How does an antibody hold a surface that water already suits well? This site, on a ferric uptake regulator family protein from Peptostreptococcaceae, mixes serines, threonines and charged residues with a few nonpolar side chains, spread over helices and loops. Any polar group that a binder buries there gives up water and needs a new partner.

Target sequence: MKNCDNIQELSDFLMKHNIKPSFQRIKILQRLGSKKDHPTVNQIYTDLVEQIPSLSKTTVYNTLNLFIKEGVARSINADTSESRYDLITSSHGHFLCNKCGNIYDFDITDNINFDFLSKQGNEITSLDITIRGICKNCTDKK

Starting antibody Fv: VH: QVQLVQSGAEVKKPGASVKVSCKASGYTFTGYNMHWVRQAPGQGLEWMGYIDPEDGKTKYNEKFKGKATMTSDTSASTAYMELSSLRSDDTAVYYCARYDDGSADDDVYWGQGTTVTVSS VL: DIVMTQSPSTLSASVGDRVTITCKASQSLDYFAAWYQQKPGKAPKLLISDFGRLASGVPSRFSGSGSGTEFTLTISSLQPDDFATYFCQQLTYTPITFGQGTKLEIK

Here is the predicted structure of the unmutated complex.
């Protein structure tokens, strides 16, 4: 996905991932790509419903599930009462603070190695790393 | 399997009010907004607004603020639209509608319509 | 509010004819207008989505085209079932608005 402001590029991206485009699906994709805030279903709905009156929370939920099924998006750790969502645009991990609930991105470095799986004859197609702990802000505040 | 079944036709005098119901089945009622659309005799379609049955939030077309009040009863899977201070130009067919979730079928589910006639 | 203006208001045609109905938006839309068919005493039926896709069960003789401010509904070969009123709709901006309708009558 080269430009999240171009409706035709977003449409082509969805078709490449075996997803029939719709205006609602394109706007949800655009909303995910335009901010790196790890939104919930309700946050996506609230941001979009003023501009797309046909939108419902179930449509957002079903669209995100379809995006996950087709490898466009991922759910970030379902331990909380509400799932958060992110685009699969590059290899990165998530640090989840157990105290404040904030989610921080980090780059997956080359010093994390899973070559033993390939040597066993497996094909690694994706990497999804989630780390839980207490963030610096919460540690400083005690 | 989605069905929207509306209440029957109403004949009212000017100044009265009317409450139209729309009973939903075949889906999770609180998961979708319920829209209302009116069609005056021989006229086009006018979007009136919607209600979110999960939290009761509404969005009205400004043309219908103060005229229409949208509510819902989640235990009965029913949406309501009340028109107040009826005038003869409120005579119309009133539809409830629910949008598809964007799956394989891009469709809109409509109730059968409720005719409201306002005459002296 | 975005005004959707249809033309013509009434269209007379014969079975087998190709017909075109035009809808003009008062400002540019992000993608397509949707199109509905309505027969007397019935709720509207979606024909073409605001993404330009045929709705489920709609015959392929119906097609939608256009962009920006001008949109068309085309019926390539009229059938007896196609004599109805047609509406365009925009869903891009609140409030949702419809065209005033085009009545397609048998000649």
């Amino acid at each position: 996905m080269k430009n999240c402001d171009n409706i035709q590029e977003l449409s082509d991206f969805l078709m490449k991932h075996n997803i029939k485009p719709s205006f609602q699906r394109i706007k949800i994709l655009q909303r995910l790509g335009s901010k790196k805030d790890h939104p919930t279903v309700n946050q996506i709905y609230t941001d979009l419903v003023e501009q797309i009156p046909s939108l419902s929370k179930t449509t957002v939920y079903n669209t995100l599930n379809l995006f996950i099924k087709e490898g466009v998006a991922r759910s970030i750790n379902a331990d909380t009462s509400e799932s958060r969502y992110d685009l699969i645009t590059s290899s990165h991990g998530h640090f989840l603070c157990n105290k404040c609930g904030n989610i921080y991105d980090f780059d997956i470095t080359d010093n994390i190695n899973f070559d033993f799986l390939s040597k066993q004859g497996n094909e690694i197609t994706s990497l999804d790393i989630t780390i839980r702990g207490i963030c610096k802000n919460c540690t400083d505040k005690k | 399997q989605v069905q929207l079944v509306q209440s029957g036709a109403e004949v009212k005098k000017p100044g009265a009010s009317v409450k139209v119901s729309c009973k939903a089945s075949g889906y999770t009622f609180t998961g979708y907004n319920m829209h209302w659309v009116r069609q005056a005799p021989g006229q086009g379609l006018e979007w009136m607004g919607y209600i979110d049955p999960e939290d009761g939030k509404t969005k009205y077309n400004e043309k219908f603020k103060g005229k229409a009040t949208m509510t819902s009863d989640t235990s009965a899977s029913t949406a309501y639209m009340e028109l107040s201070s009826l005038r003869s130009d409120d005579t119309a067919v009133y539809y409830c509608a629910r949008y598809d979730d964007g799956s394989a079928d891009d469709d809109v589910y409509w109730g059968q319509g409720t005719t409201v006639t306002v005459s002296s | 509010d975005i005004v959707m203006t249809q033309s013509p208001s009434t269209l007379s045609a014969s079975v087998g004819d190709r017909v075109t109905i035009t809808c003009k938006a008062s400002q540019s839309l992000d993608y397509f207008a949707a199109w509905y068919q309505q027969k007397p005493g019935k709720a509207p039926k979606l024909l073409i989505s605001d993404f330009g896709r045929l709705a489920s069960g709609v015959p392929s003789r119906f097609s939608g085209s256009g962009s920006g401010t001008e949109f068309t509904l085309t019926i390539s070969s009229l059938q007896p079932d196609d004599f109805a009123t047609y509406f365009c709709q925009q869903l891009t901006y609140t409030p949702i608005t419809f065209g005033q309708g085009t009545k397609l009558e048998i000649k």

Binder residues carry the prefix VH or VL, and numbering runs sequentially along each chain. Every structure and binding outcome below was predicted by computation, with no experimental measurement behind it. Each variant was built on the working design, meaning the best one so far.

It was the pair VH N33S and VH Y50F that came first, and predicted binding worsened greatly. VH N33, in CDR-H1, had hydrogen-bonded to target Y45 and the backbone of target L55, while VH Y50, in CDR-H2, had rested against target P53. The variant could not be placed reliably on the target. Serine may have been too short for asparagine's bonds, but the missing tyrosine hydroxyl could also have mattered.

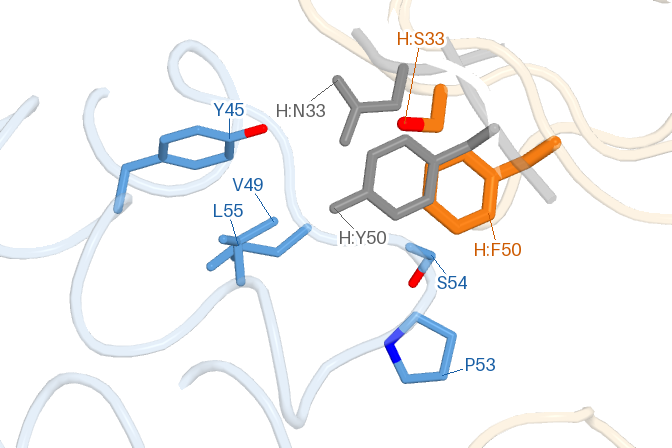
VH N33S and VH Y50F near target Y45, P53 and L55, with old side chains gray, new ones orange and target residues blue. Dashes in these pictures mark polar contacts in a single prediction; the text counts only contacts that most of the models share.

Consider VH Y99S, in CDR-H3, which hurt predicted binding. The tyrosine had lain against target S54, and with serine no dependable binding orientation emerged. Serine keeps a hydroxyl but lacks the ring, which suggests that the ring's bulk and reach were useful here.

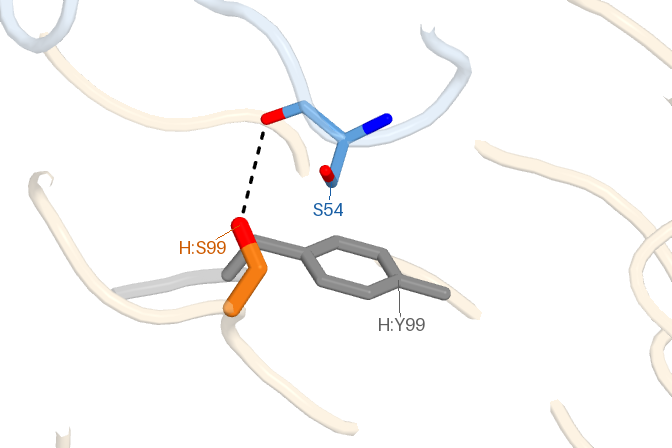
VH Y99S beside target S54.

VH N33I with VL Y93H versus the working design: the predicted advantage went to the working design, by a wide margin. Isoleucine's side chain could not make the hydrogen bonds of VH N33 to target Y45 and L55, whereas VL Y93, in CDR-L3, had no consistent contact to lose. That makes the VH edit the likelier cause, though the edits were not separated and the variant's placement was uncertain.

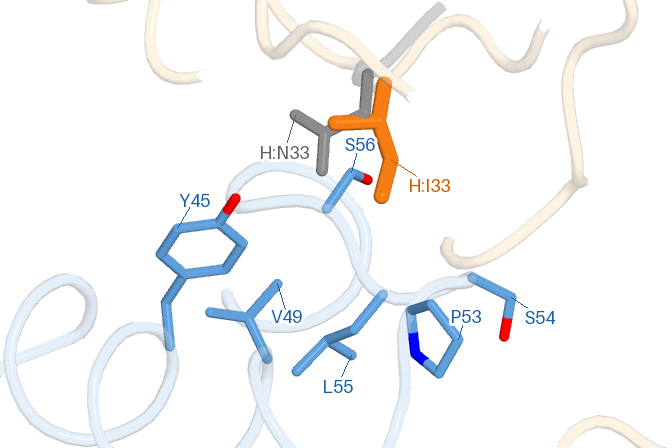
VH N33I, laid onto the earlier design's pose, near target Y45, P53 and L55.

Once VH A104D was made in CDR-H3, predicted recognition of the target improved. The alanine had only grazed target K20, but the aspartate formed a salt bridge with target R25. Placing a carboxylate beside these basic residues apparently outweighed the loss of a hydrogen bond from VH D101 to target N62. This variant became the working design.

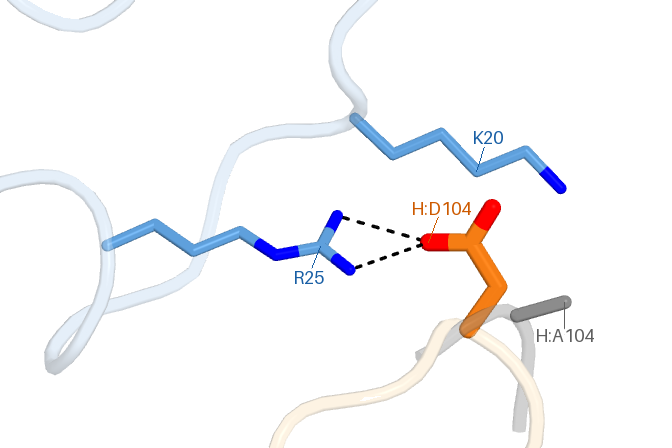
VH A104D with target K20 and R25.

Looking at VH E54D with VL D30G, the predicted verdict was favorable. In CDR-H2, the shorter acid kept the salt bridge to target K57 but no longer packed against it. In CDR-L1, glycine gave up faint contacts with target I7, F23 and K27. Nearby, VL D50 replaced VL F51 against target S22, and VL R53 settled against target K20. That rearrangement may have helped, but neither edit can be credited alone. Both were carried forward.

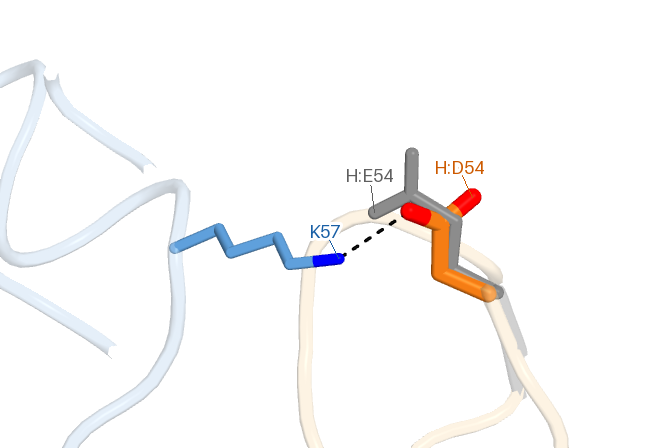
VH E54D beside target K57.

When VH N33D and VH Y99L were introduced, the modelled complex was much weaker. The aspartate bonded to target S56 and T59 in place of Y45 and L55, and the leucine lost tyrosine's contact with target S54. The binder shifted, breaking the bonds from the VH G31 backbone to target T58, and new bonds elsewhere did not compensate. Aspartate resembles asparagine in shape but lacks its hydrogen-bond donor, a plausible contributor to the shift.

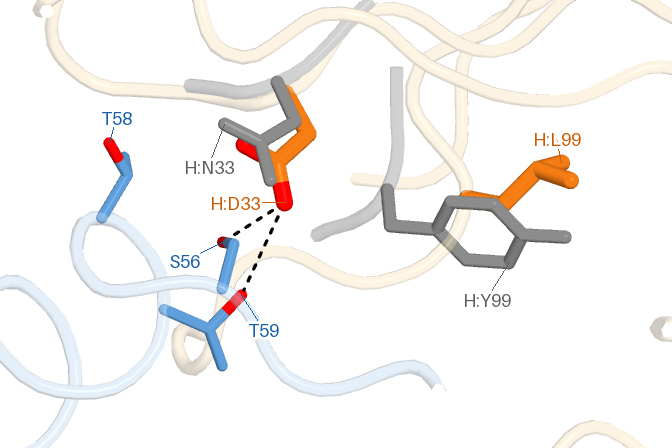
VH N33D and VH Y99L near target S56, T58 and T59, with the old binder laid onto the new pose.

It was VH D101I with VH D104R that was examined next, and predicted binding worsened. The salt bridge from VH D104 to target R25 gave way to an arginine pressed against target K20, S22 and R25, where like charges probably repelled. At VH 101, a backbone bond to target N62 was exchanged for bonds to target Q24 and S54, and neighboring VH D100 lost its bond to target T59. Either edit could have contributed.

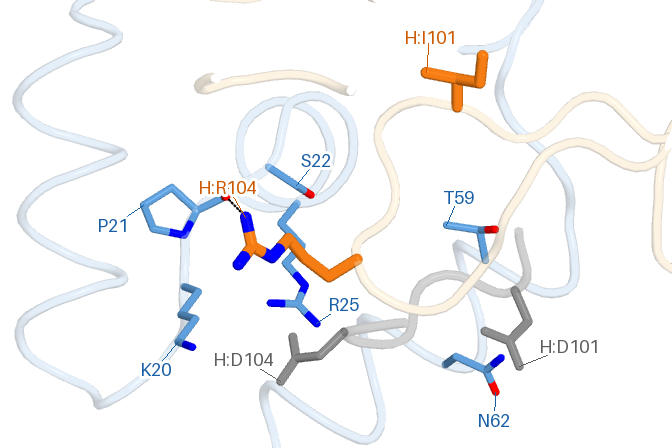
VH D104R and VH D101I with target K20, R25, T59 and N62.

Let's turn to VH G31N with VL R53W, which hurt predicted binding. VH G31, in CDR-H1, had bonded to target T58 through its backbone, whereas asparagine merely brushed target S56 and T58. In CDR-L2, tryptophan kept arginine's bond to the target P21 backbone and lay against target M15, K20 and P21. Perhaps this broader packing could not repay the loss of a close backbone approach that glycine had allowed.

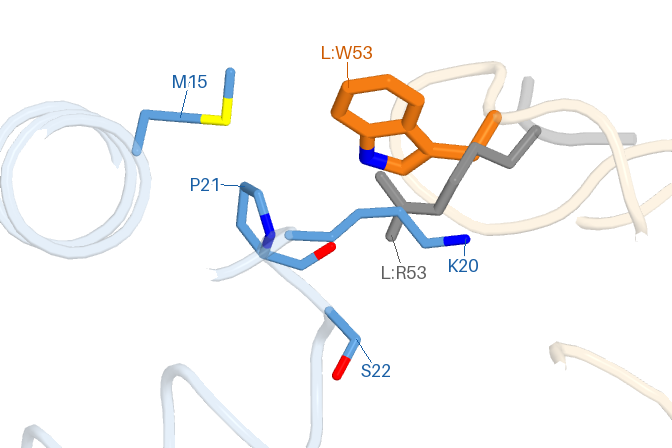
VL R53W with target M15, K20, P21 and S22.

VH Y32T with VL R53V versus the working design: the prediction strongly favored the working design. VH Y32, in CDR-H1, had covered target S56 and T58, while threonine made only glancing contacts. Valine still touched target K20 but lost the bond to the target P21 backbone. The binder moved, parting VH G31 from target T58 and VH N33 from target Y45. One or both of the larger side chains had probably helped fix its orientation.

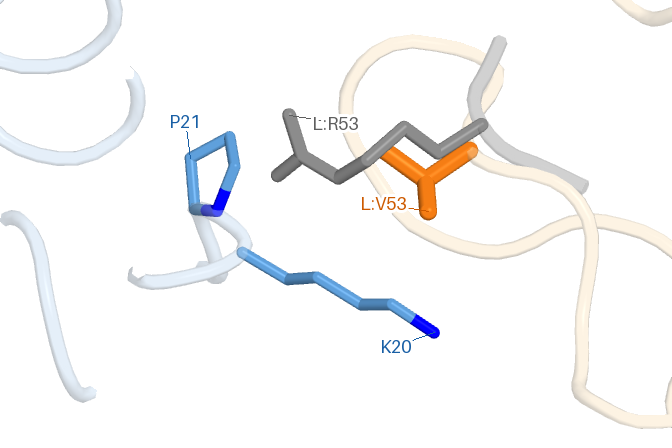
VL R53V near target K20 and P21, with the old binder laid onto the new pose.

Once VH D54I and VH D104G were made, predicted recognition deteriorated. Isoleucine leaned on target K57 and the glycine backbone hydrogen-bonded to target R25, so both partners remained in contact. Both salt bridges were gone, however. Taken together, neutral contacts seem to have been poorer substitutes for charge pairing.

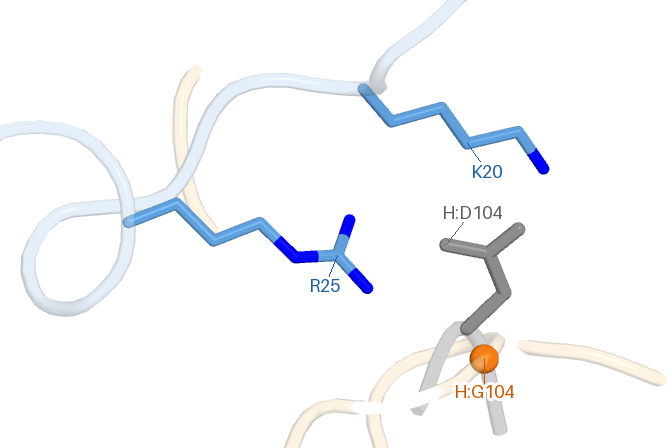
VH D104G with target K20 and R25.

Looking at VH D101H, the computed verdict was unfavorable. The aspartate residue had bonded through its backbone to target N62, while histidine only skimmed target Q24 and T59. VH D100 also lost its backbone bond to target T59. Because a side-chain edit removed main-chain bonds, the aspartate may have helped hold CDR-H3 in a suitable shape.

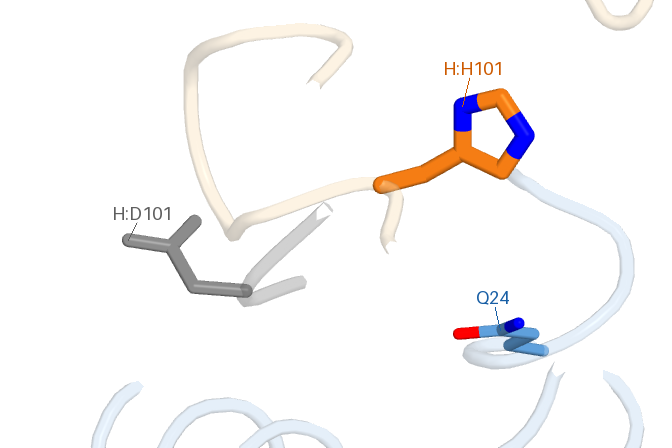
VH D101H near target Q24, with the old binder laid onto the new pose.

When VL D50L and VL I96V were introduced, the complex was predicted to be far weaker. VL D50, in CDR-L2, had touched target S22 and hydrogen-bonded to the backbone of target F23, whereas leucine offered only packing against F23. In CDR-L3, valine preserved isoleucine's contact with target P53. Elsewhere, VH D52 lost its salt bridge to target K57. The missing backbone partner is a reasonable suspect, although the smaller valine was not cleared.

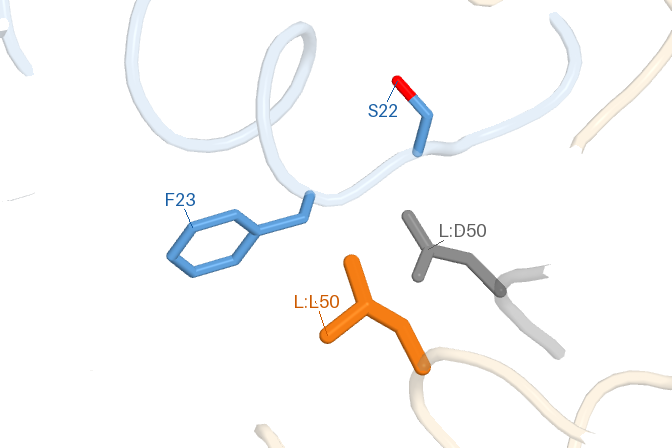
VL D50L beside target S22 and F23.

It was VL Y93S with VL T94S, both in CDR-L3, that followed, and predicted binding improved. VL 93 hardly touched target Q51 as either residue. At VL 94, threonine's bond to the target E50 backbone gave way to a backbone-to-backbone bond with target Q51 and packing against target P53. The smaller side chains may together have let the loop sit closer. Both edits entered the working design.

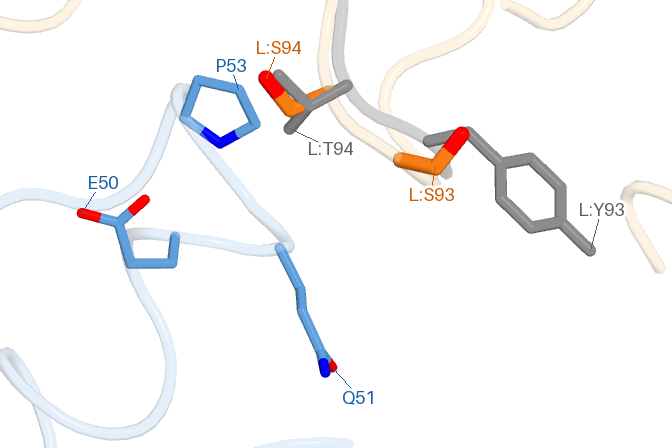
VL T94S and VL Y93S with target E50, Q51 and P53.

Consider VL D50Y with VL S93L, which badly hurt predicted binding. Like leucine before it, tyrosine at VL 50 met target F23 without bonding to its backbone, while VL 93 stayed at the fringe of target Q51. VH D100 and VH D101 also lost their backbone bonds to target T59 and N62. Two large losses now shared the removal of VL D50, strengthening the inference that a small hydrogen-bond acceptor suited this spot, though neither variant isolated it.

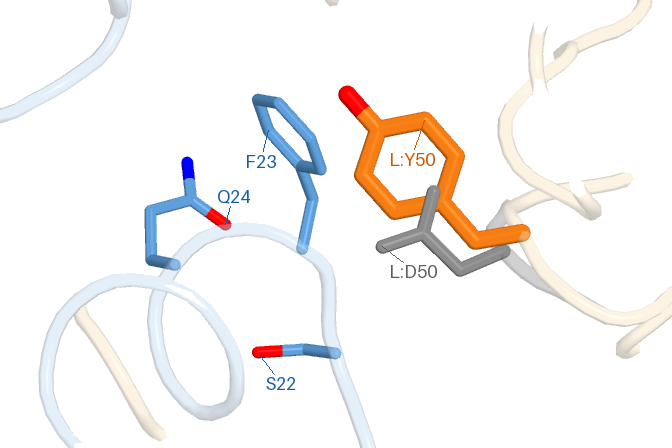
VL D50Y with target S22, F23 and Q24.

VH D54E with VL S93G versus the working design: the prediction was roughly a tie. Glutamate kept the salt bridge to target K57 and added packing, glycine made only slight contact with target Q51 and P53, and VH D52 lost a hydrogen bond to target Y45. Unless opposing effects cancelled, either acid served at VH 54. The working design was left unchanged.

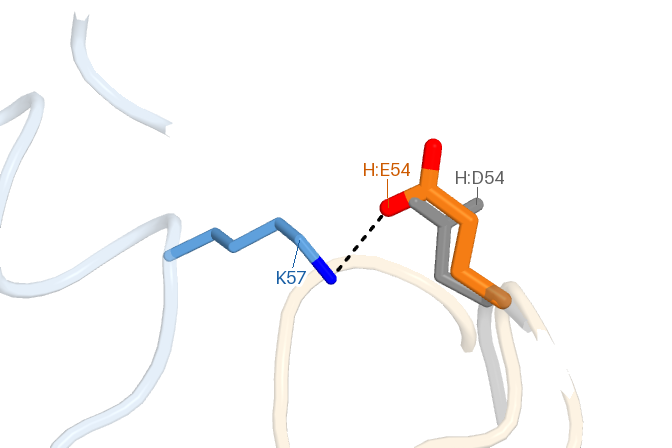
VH D54E beside target K57.

Once VH Y50I was made, predicted recognition declined. The tyrosine had spanned target V49 and P53, but isoleucine lay against target S54 in a shifted complex. VH N33 lost its bond to target Y45, and VH H35 its bond to the target P53 backbone. The branched side chain apparently could not replace tyrosine in keeping these neighbors aligned with their partners.

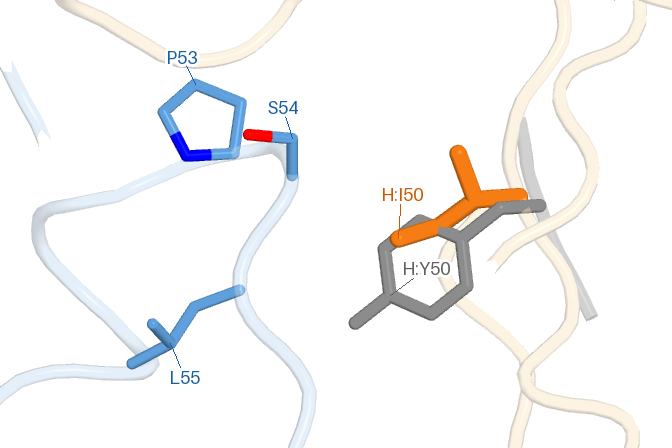
VH Y50I near target P53, S54 and L55, with the old binder laid onto the new pose.

The best design overall therefore carried VH E54D, VH A104D, VL D30G, VL Y93S and VL T94S. It was predicted to bind far better than the start, and its interface was modelled with confidence.

Final sequence: VH: QVQLVQSGAEVKKPGASVKVSCKASGYTFTGYNMHWVRQAPGQGLEWMGYIDPDDGKTKYNEKFKGKATMTSDTSASTAYMELSSLRSDDTAVYYCARYDDGSDDDDVYWGQGTTVTVSS VL: DIVMTQSPSTLSASVGDRVTITCKASQSLGYFAAWYQQKPGKAPKLLISDFGRLASGVPSRFSGSGSGTEFTLTISSLQPDDFATYFCQQLTSSPITFGQGTKLEIK

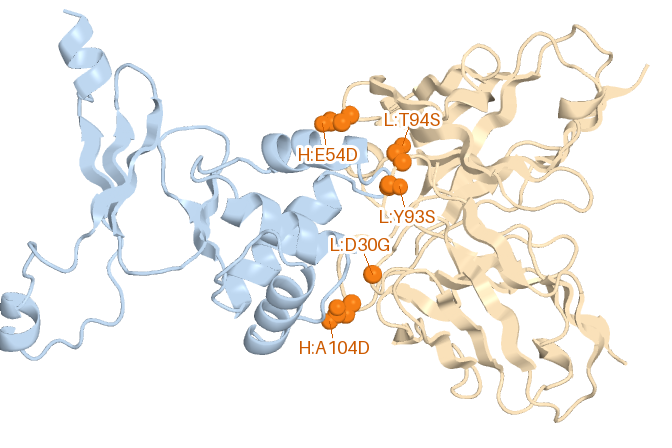
The whole final complex, with the target pale blue, the binder pale orange and the side chains that differ from the start as orange spheres.

What, then, did this target want from a binder? The predictions favored acids facing its basic residues: aspartate at VH 104 for target R25, the one gain traced to a single edit, and either acid at VH 54, alongside VH D52, for target K57. Around target P53 and S54 they favored tyrosines at VH 50 and VH 99, with small residues at VL 93 and VL 94. They also favored keeping the hydrogen bonds that involved backbone atoms, made by VH G31, VH N33, VH D101, VL D50 and VL R53, and the ring of VH Y32 over target S56 and T58. Most of that last group's evidence came from paired edits.

The predictions argued against positive charge near target K20 and R25, against shrinking the contacting VH tyrosines, and against trading a hydrogen-bonding side chain for hydrophobic bulk, particularly at VH 33 and VL 50.